The target is a thioredoxin domain-containing protein from Ignicoccus.

Target sequence: MITSYEEFEEKIKEGVSVVVFTAEWVPASKRLVEKLVEYLENFKVKVIEVDVAMAPRVMSEERVFIIPTVKVYLNGKVVITQEDTTGNVAVDAEHLRRALKEVMKRKGVPLR

Starting minibinder sequence: SEEEEEEIERLLEEIERLARILVRKNPKYEETVREIRRAIERLKRSGTEEKDIIQLLKPMKRYLIKAIGKEEEAENQ

Backbone model:
């Protein structure tokens, strides 16, 4: 469980990191993590959960205002922010998967 | 600071009011409200800086407002 900003920075600094900001009072946010692990299992990406109640400093530093929010980092730099989730975790995970493929294709970053 | 303490108090009052409205509209939200209260209590005991507390309370409030709006839409159908 990530609890500090320093720990968060270390986890996202290399490669492609798909970070899901979650909370216990938003159960769909927890299910979205599971769905993304499933939908992205064949990609060379890390799926990382940040529970905002356990790591409020990360929420503040990354300027996350909506739960869930998904941020994708490439070598520590945010390249995708998805804030307008529908609450249907299959739809939301598929939207993220498509965005991930498009952005990384443009940047020449292989996902497999 | 005193400004941040005052903002926290306003947010907590708003969150409690919204939580009561939501549960009255749909009791299935009782667990959600319990989780919100648990998270607030944890923040109070943890020594979390006030600005970080504010950043967590705002999405709590936003979630409750959105959930109330969905319940009101259901009532009108």
């Amino acid at each position: 469980m990530i609890t500090s900003y320093e720990e968060f920075e270390e986890k996202i600094k290399e490669g492609v990191s798909v970070v899901v900001f979650t909370a216990e009072w938003v159960p769909a946010s927890k299910r979205l993590v599971e769905k993304l692990v499933e939908y992205l299992e064949n990609f060379k990406v890390k799926v990382i959960e940040v529970d905002v109640a356990m790591a409020p400093r990360v929420m503040s530093e990354e300027r996350v205002f909506i739960i869930p929010t998904v941020k994708v980092y490439l070598n520590g730099k945010v390249v995708i922010t998805q804030e307008d989730t529908t609450g249907n975790v299959a739809v939301d995970a598929e939207h993220l998967r498509r965005a991930l493929k498009e952005v990384m294709k443009r940047k020449g970053v292989p996902l497999r | 600071s005193e400004e941040e303490e005052e903002e926290i108090e306003r947010l907590l009052e708003e969150i409690e009011r919204l939580a009561r409205i939501l549960v009255r509209k749909n009791p299935k939200y009782e667990e959600t409200v319990r989780e919100i209260r648990r998270a607030i209590e944890r923040l109070k005991r943890s020594g979390t800086e006030e600005k970080d507390i504010i950043q967590l309370l705002k999405p709590m409030k936003r979630y409750l407002i959105k959930a109330i709006g969905k319940e009101e839409e259901a009532e009108n159908q």

All structures here are computer models, and every effect on binding is predicted from them rather than measured.

The first mutant combines D52S and M60Q, both in binder helix 3, and scores far below the starting design. Originally, binder Asp52 rests against target Arg57 and hydrogen-bonds to target Ser60, while binder Met60 lies on target Trp25. The mutant cannot be placed reliably on the target. Either the shorter serine or the more polar glutamine could be responsible, and the starting sequence remains the working design.

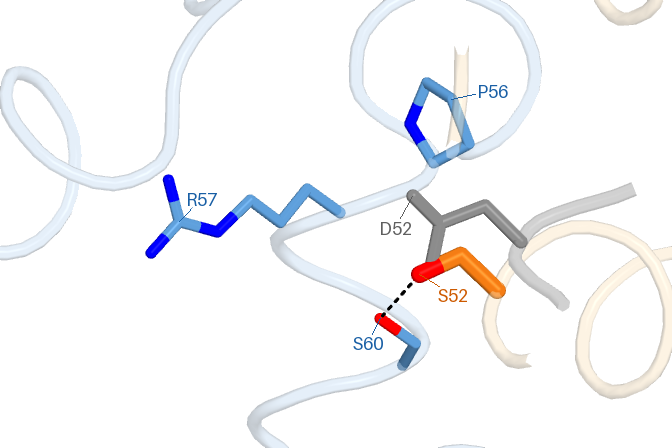
The D52S edit is shown with target Pro56, Arg57 and Ser60, with the old side chain in gray, the new one in orange and target residues in blue. These views use one predicted model apiece and draw its polar contacts as dashes; the discussion ignores those that don't recur across predictions.

Together, E4Q and E35H are expected to help. Binder position 4, in helix 1, has no consistent target contact with either residue. In helix 2, Glu35 sits against target Glu24 and Trp25, bringing like charges together. His35 keeps that packing and hydrogen-bonds to Glu24. Relief of repulsion is a plausible explanation, but this pair does not separate the edits. Both enter the working design.

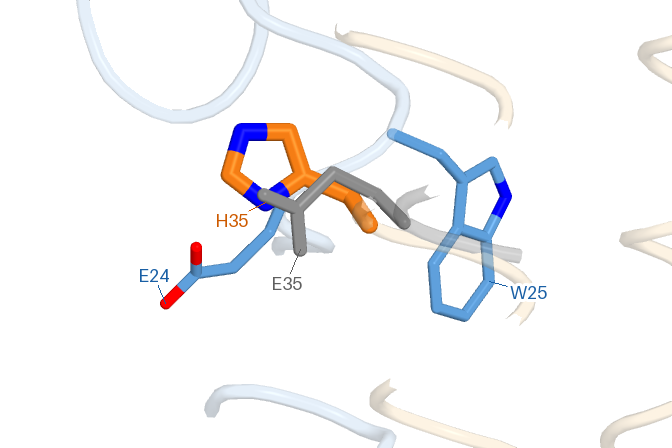
The E35H edit is shown with target Glu24 and Trp25.

D52G is expected to hurt considerably. In the working design, binder Asp52 lies against target Pro56 and Arg57, forms a salt bridge with the arginine and hydrogen-bonds to Ser60. Glycine only grazes Pro56. Removing the side chain probably leaves this target helix poorly covered, and glycine may also loosen the binder's own helix. Asp52 stays.

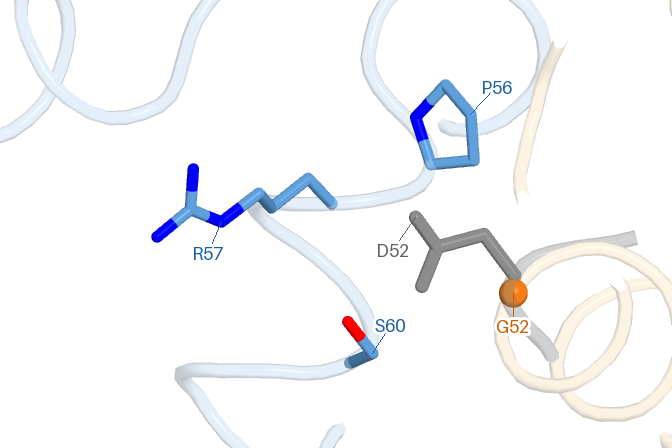
The D52G edit is shown with target Pro56, Arg57 and Ser60.

The Q55D mutant scores above the working design and replaces it. Gln55, in binder helix 3, only brushes target Met59 and Ser60, whereas the shorter aspartate accepts a hydrogen bond from Ser60. Binder Lys51 also gains a hydrogen bond to that serine, and binder Leu56 now reaches target Met59. The edit appears to seat the two helices more closely together.

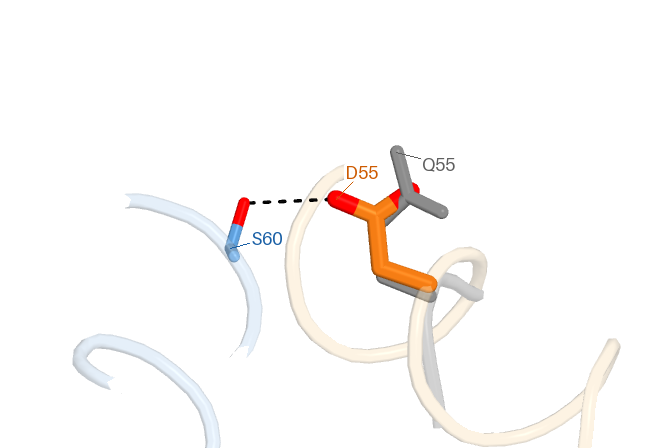
The Q55D edit is shown with target Ser60.

P59A, also in helix 3, is expected to help and is carried forward. Binder Pro59 presses against target Met59, while alanine makes only glancing contact with Met59, Phe65 and Ile67. The hydrogen bond from binder Lys51 to target Ser60 disappears. These contacts do not explain the gain. It may come from the backbone, since proline lacks the amide hydrogen needed for regular helical bonding and alanine favors helices.

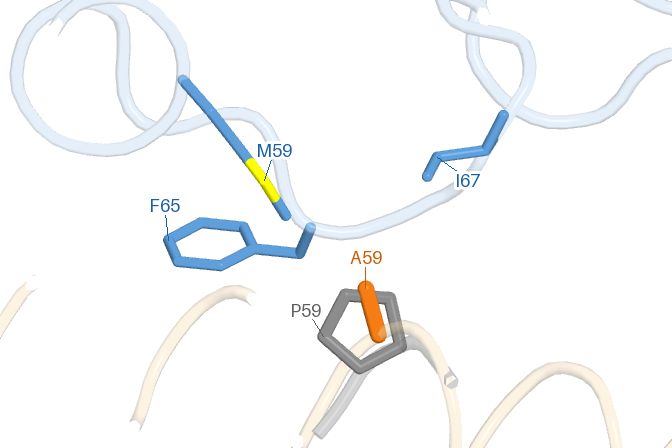
The P59A edit is shown with target Met59, Phe65 and Ile67.

With D52E, the score is essentially unchanged. Glutamate still lies against target Pro56 and Arg57 but lacks the aspartate's salt bridge to Arg57 and hydrogen bond to Ser60. Elsewhere, a salt bridge between binder Arg38 and target Glu24 is lost. Set beside the glycine result, this suggests that packing at position 52 matters more than polar bonds. The working design keeps aspartate.

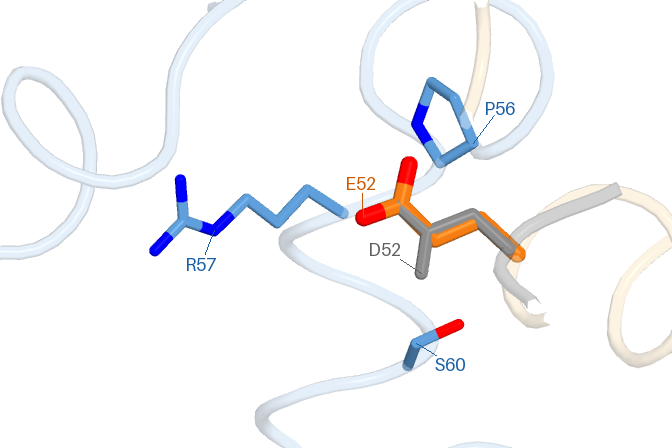
The D52E edit is shown with target Pro56, Arg57 and Ser60.

A mutant carrying A39L and A67N falls far below the working design. Ala39, in binder helix 2, lightly contacts target Trp25 and Ala53, while Ala67, in helix 3, has no regular partner on the target. The mutant yields no dependable bound arrangement. Leucine may crowd the interface, or asparagine may destabilize helix 3, and neither edit is kept.

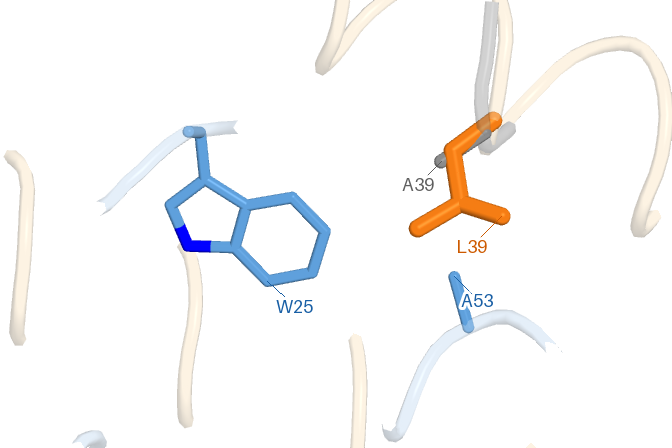
The A39L edit is shown with target Trp25 and Ala53, with the mutant laid onto the earlier design's pose.

Pairing D52Y with M60V gives a score level with the working design, and the pair is not adopted. Binder Tyr52 covers target Pro56, Arg57 and Ser60, trading the aspartate's polar bonds for a hydrogen bond to target Glu61. Binder Val60 meets target Trp25, as methionine does. Target Pro56 gains contact with binder Leu43 and loses it with Thr48. Both replacements seem to preserve the important packing, although their effects could offset each other.

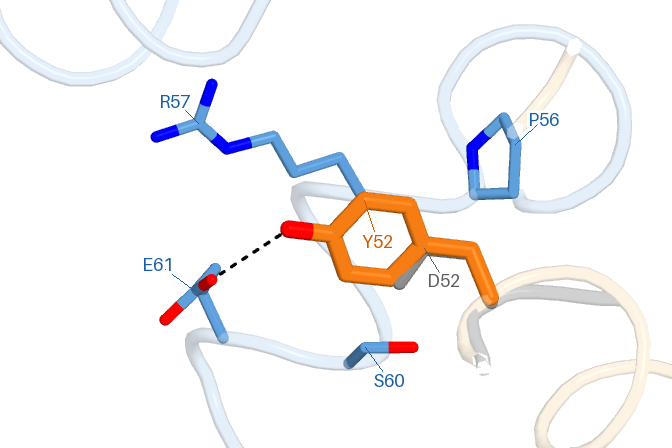
The D52Y edit is shown with target Pro56, Arg57, Ser60 and Glu61.

L43F is expected to hurt, so the leucine stays. Leu43, in binder helix 2, just reaches target Pro56, and phenylalanine instead grazes target Ala53. The ring adds bulk without finding substantial contact. Such faint contacts say little about the loss, which might reflect poorer packing within the binder.

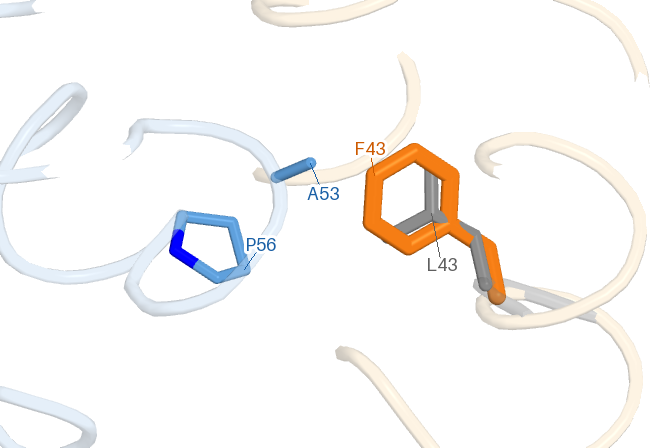
The L43F edit is shown with target Ala53 and Pro56.

D52G, now tested with Asp55 and Ala59 in place, again scores far below the working design. Glycine merely skims target Pro56 and Ser60, giving up all of the aspartate's interactions with Arg57, and binder Leu56 loses its contact with target Met59. The intervening edits evidently do not make up for a missing side chain here, and glycine is rejected.

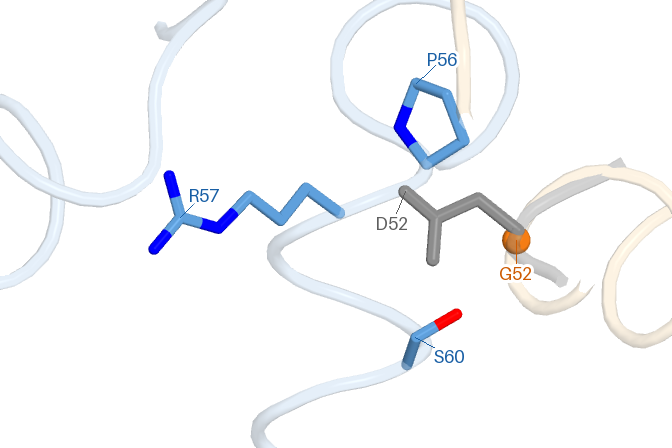
The D52G edit is shown with target Pro56, Arg57 and Ser60.

R62K makes no appreciable difference to the score. Arg62, in binder helix 3, donates a hydrogen bond to the backbone of target Phe65, whereas lysine only brushes that residue. The bond seems dispensable, at least when a long, positive side chain remains. Arginine is retained.

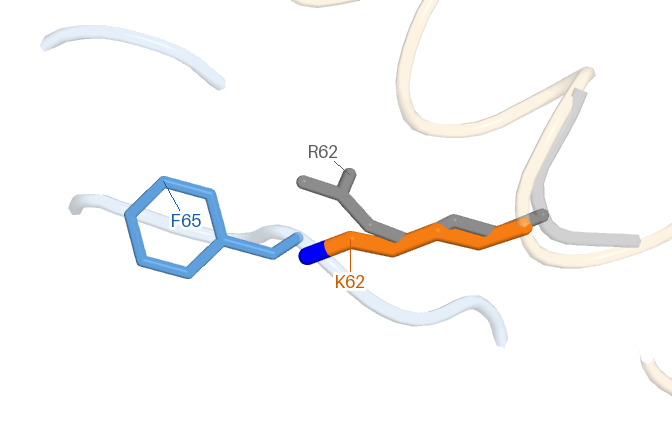
The R62K edit is shown with target Phe65.

The L56F edit is expected to hurt badly and is dropped. Leu56, in binder helix 3, nestles among target Trp25, Val52, Ala53 and Met59. Phenylalanine keeps the other partners but loses Met59. Binder Leu43, Lys51 and Asp55 gain contacts along the target helix, while binder His35 and Arg38 lose theirs with target Glu24. The larger, rigid ring probably fits this hydrophobic site poorly and shifts the binder.

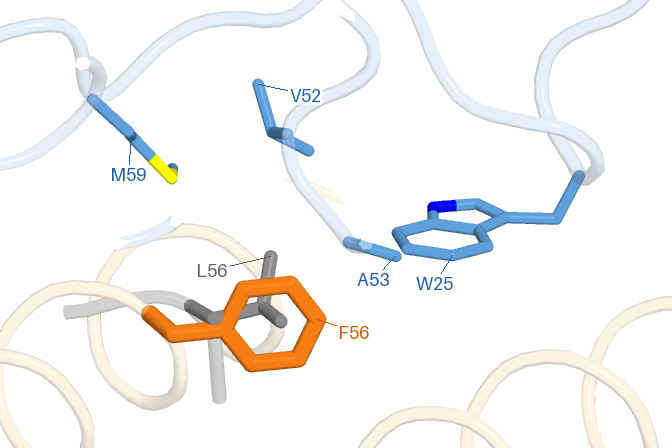
The L56F edit is shown with target Trp25, Val52, Ala53 and Met59.

Reversing an earlier edit with H35E leaves the score about where it was. Binder Glu35 still lies against target Glu24 and Trp25, but like charges replace the histidine's hydrogen bond, and binder Arg38 loses its salt bridge to Glu24. Repulsion thus seems to cost little in this background, which cautions against crediting the earlier gain to histidine alone. His35 remains.

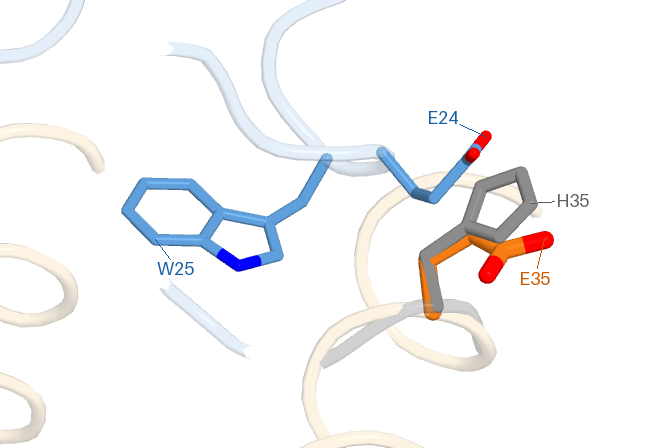
The H35E edit is shown with target Glu24 and Trp25.

The K66Y mutant scores on a par with the working design and is set aside. Lys66, in binder helix 3, grazes the target loop at Asp84 and Thr85, and tyrosine makes similarly slight contact with Thr86. Binder Arg62 gains contact with target Ile66, while the Arg38 salt bridge is lost. Binder position 66 appears too peripheral for an aromatic ring to add much.

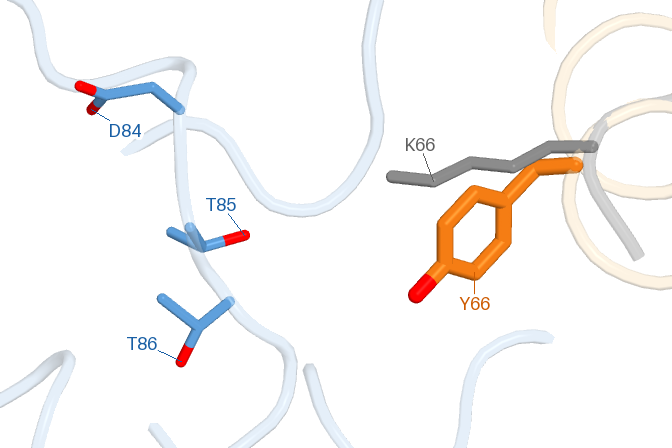
The K66Y edit is shown with target Asp84, Thr85 and Thr86.

R38K is expected neither to help nor to hurt. Arg38, in binder helix 2, pairs with target Glu24, but lysine finds no lasting contact despite having the same charge. This salt bridge also vanishes in several other neutral mutants, so it probably contributes little. The working design is unchanged.

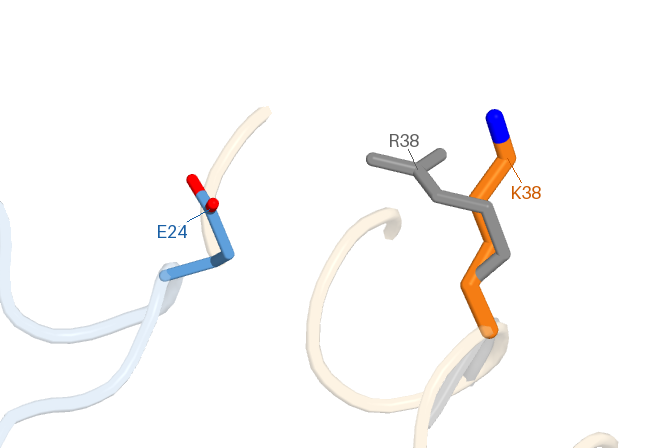
The R38K edit is shown with target Glu24.

M60Y scores far below the working design and is discarded. Binder Met60 lies on target Trp25, and with tyrosine no convincing complex emerges. Because valine is tolerated here alongside D52Y, the site may accept aliphatic side chains while lacking room for a rigid ring with a polar tip.

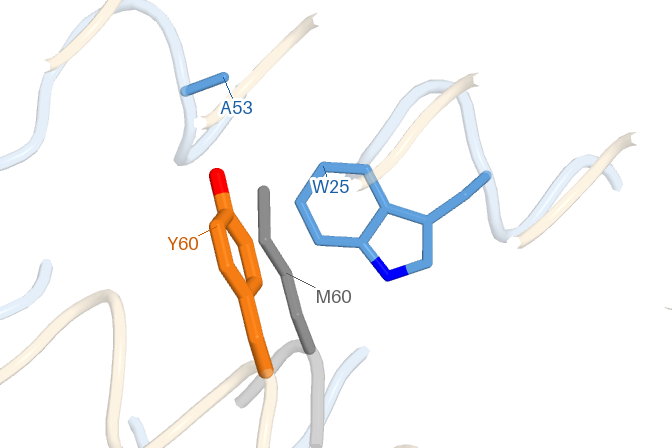
The M60Y edit is shown with target Trp25 and Ala53.

Combining D52Q and R62K has no clear effect on the score, and neither is kept. Binder Gln52 stays against target Pro56 and Arg57 without the aspartate's polar bonds. Binder Lys62 skims target Phe65 and Ile66 and lacks the arginine's backbone hydrogen bond. Since R62K is neutral alone, position 52 appears not to need a negative charge.

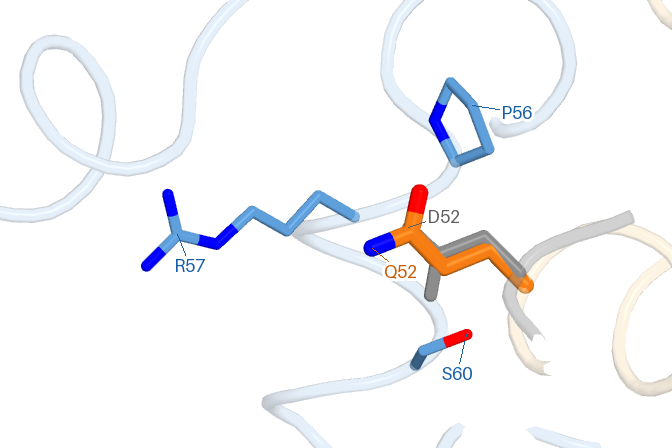
The D52Q edit is shown with target Pro56, Arg57 and Ser60.

A39Y with K51S is expected to hurt substantially, and both are rejected. Where binder Ala39 makes light contact, tyrosine presses on target Trp25 and Ala53 and hydrogen-bonds to the Ala53 backbone. Binder Ser51, in helix 3, gives up the lysine's faint contact with target Ser60. Binder Arg62 gains packing against target Phe65, but His35 loses target Trp25 and Thr48 loses target Pro56. Crowding at position 39 would fit both this mutant and the leucine one, although neither isolates it.

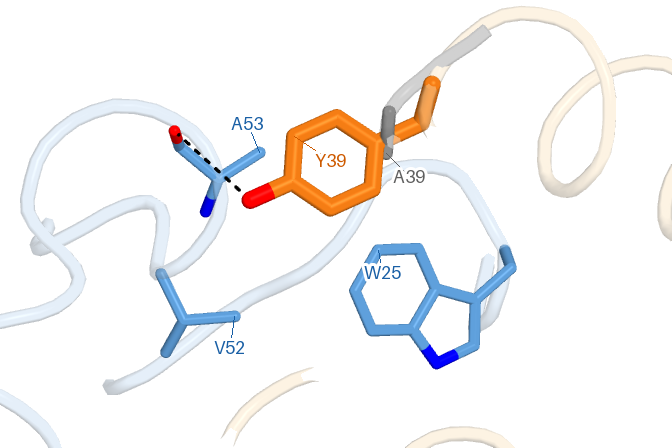
The A39Y edit is shown with target Trp25, Val52 and Ala53.

The E49K mutant roughly matches the working design in score and is not taken up. Glu49, in the binder loop before helix 3, forms a salt bridge with target Arg57, whereas lysine has no persistent target contact. A flexible loop may let the reversed charge point away at little cost.

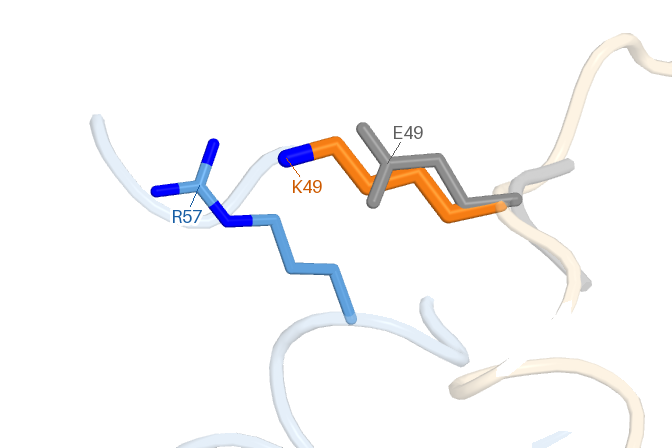
The E49K edit is shown with target Arg57.

The best design overall carries E4Q, E35H, Q55D and P59A. It scores far above the starting design, and its interface is predicted with confidence.

Final sequence: SEEQEEEIERLLEEIERLARILVRKNPKYEETVRHIRRAIERLKRSGTEEKDIIDLLKAMKRYLIKAIGKEEEAENQ

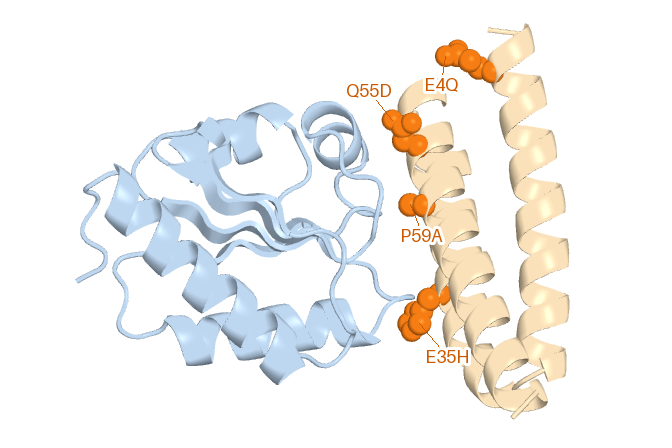
The final complex is shown with the target in pale blue, the binder in pale orange and the side chains that differ from the start as orange spheres.

The predictions favor a binder that surrounds target Trp25 with closely fitting side chains, supplied here by Thr32, His35, Ile36, Leu56, Met60 and Tyr63. Leucine suits binder position 56, where it also meets target Val52, Ala53 and Met59, and position 60 appears to need an aliphatic residue. Against the target helix, the models prefer aspartate at binder position 55, bonding to target Ser60, and a side chain at 52 large enough to cover target Pro56 and Arg57, whether charged or not. Alanine is favored over proline at binder position 59, and keeping position 39 small is the cautious choice. The polar bonds made by binder residues 35, 38, 49 and 62 each seem optional. The edits predicted to be worth avoiding are glycine at binder position 52 and aromatic rings in place of Leu43, Leu56 or Met60.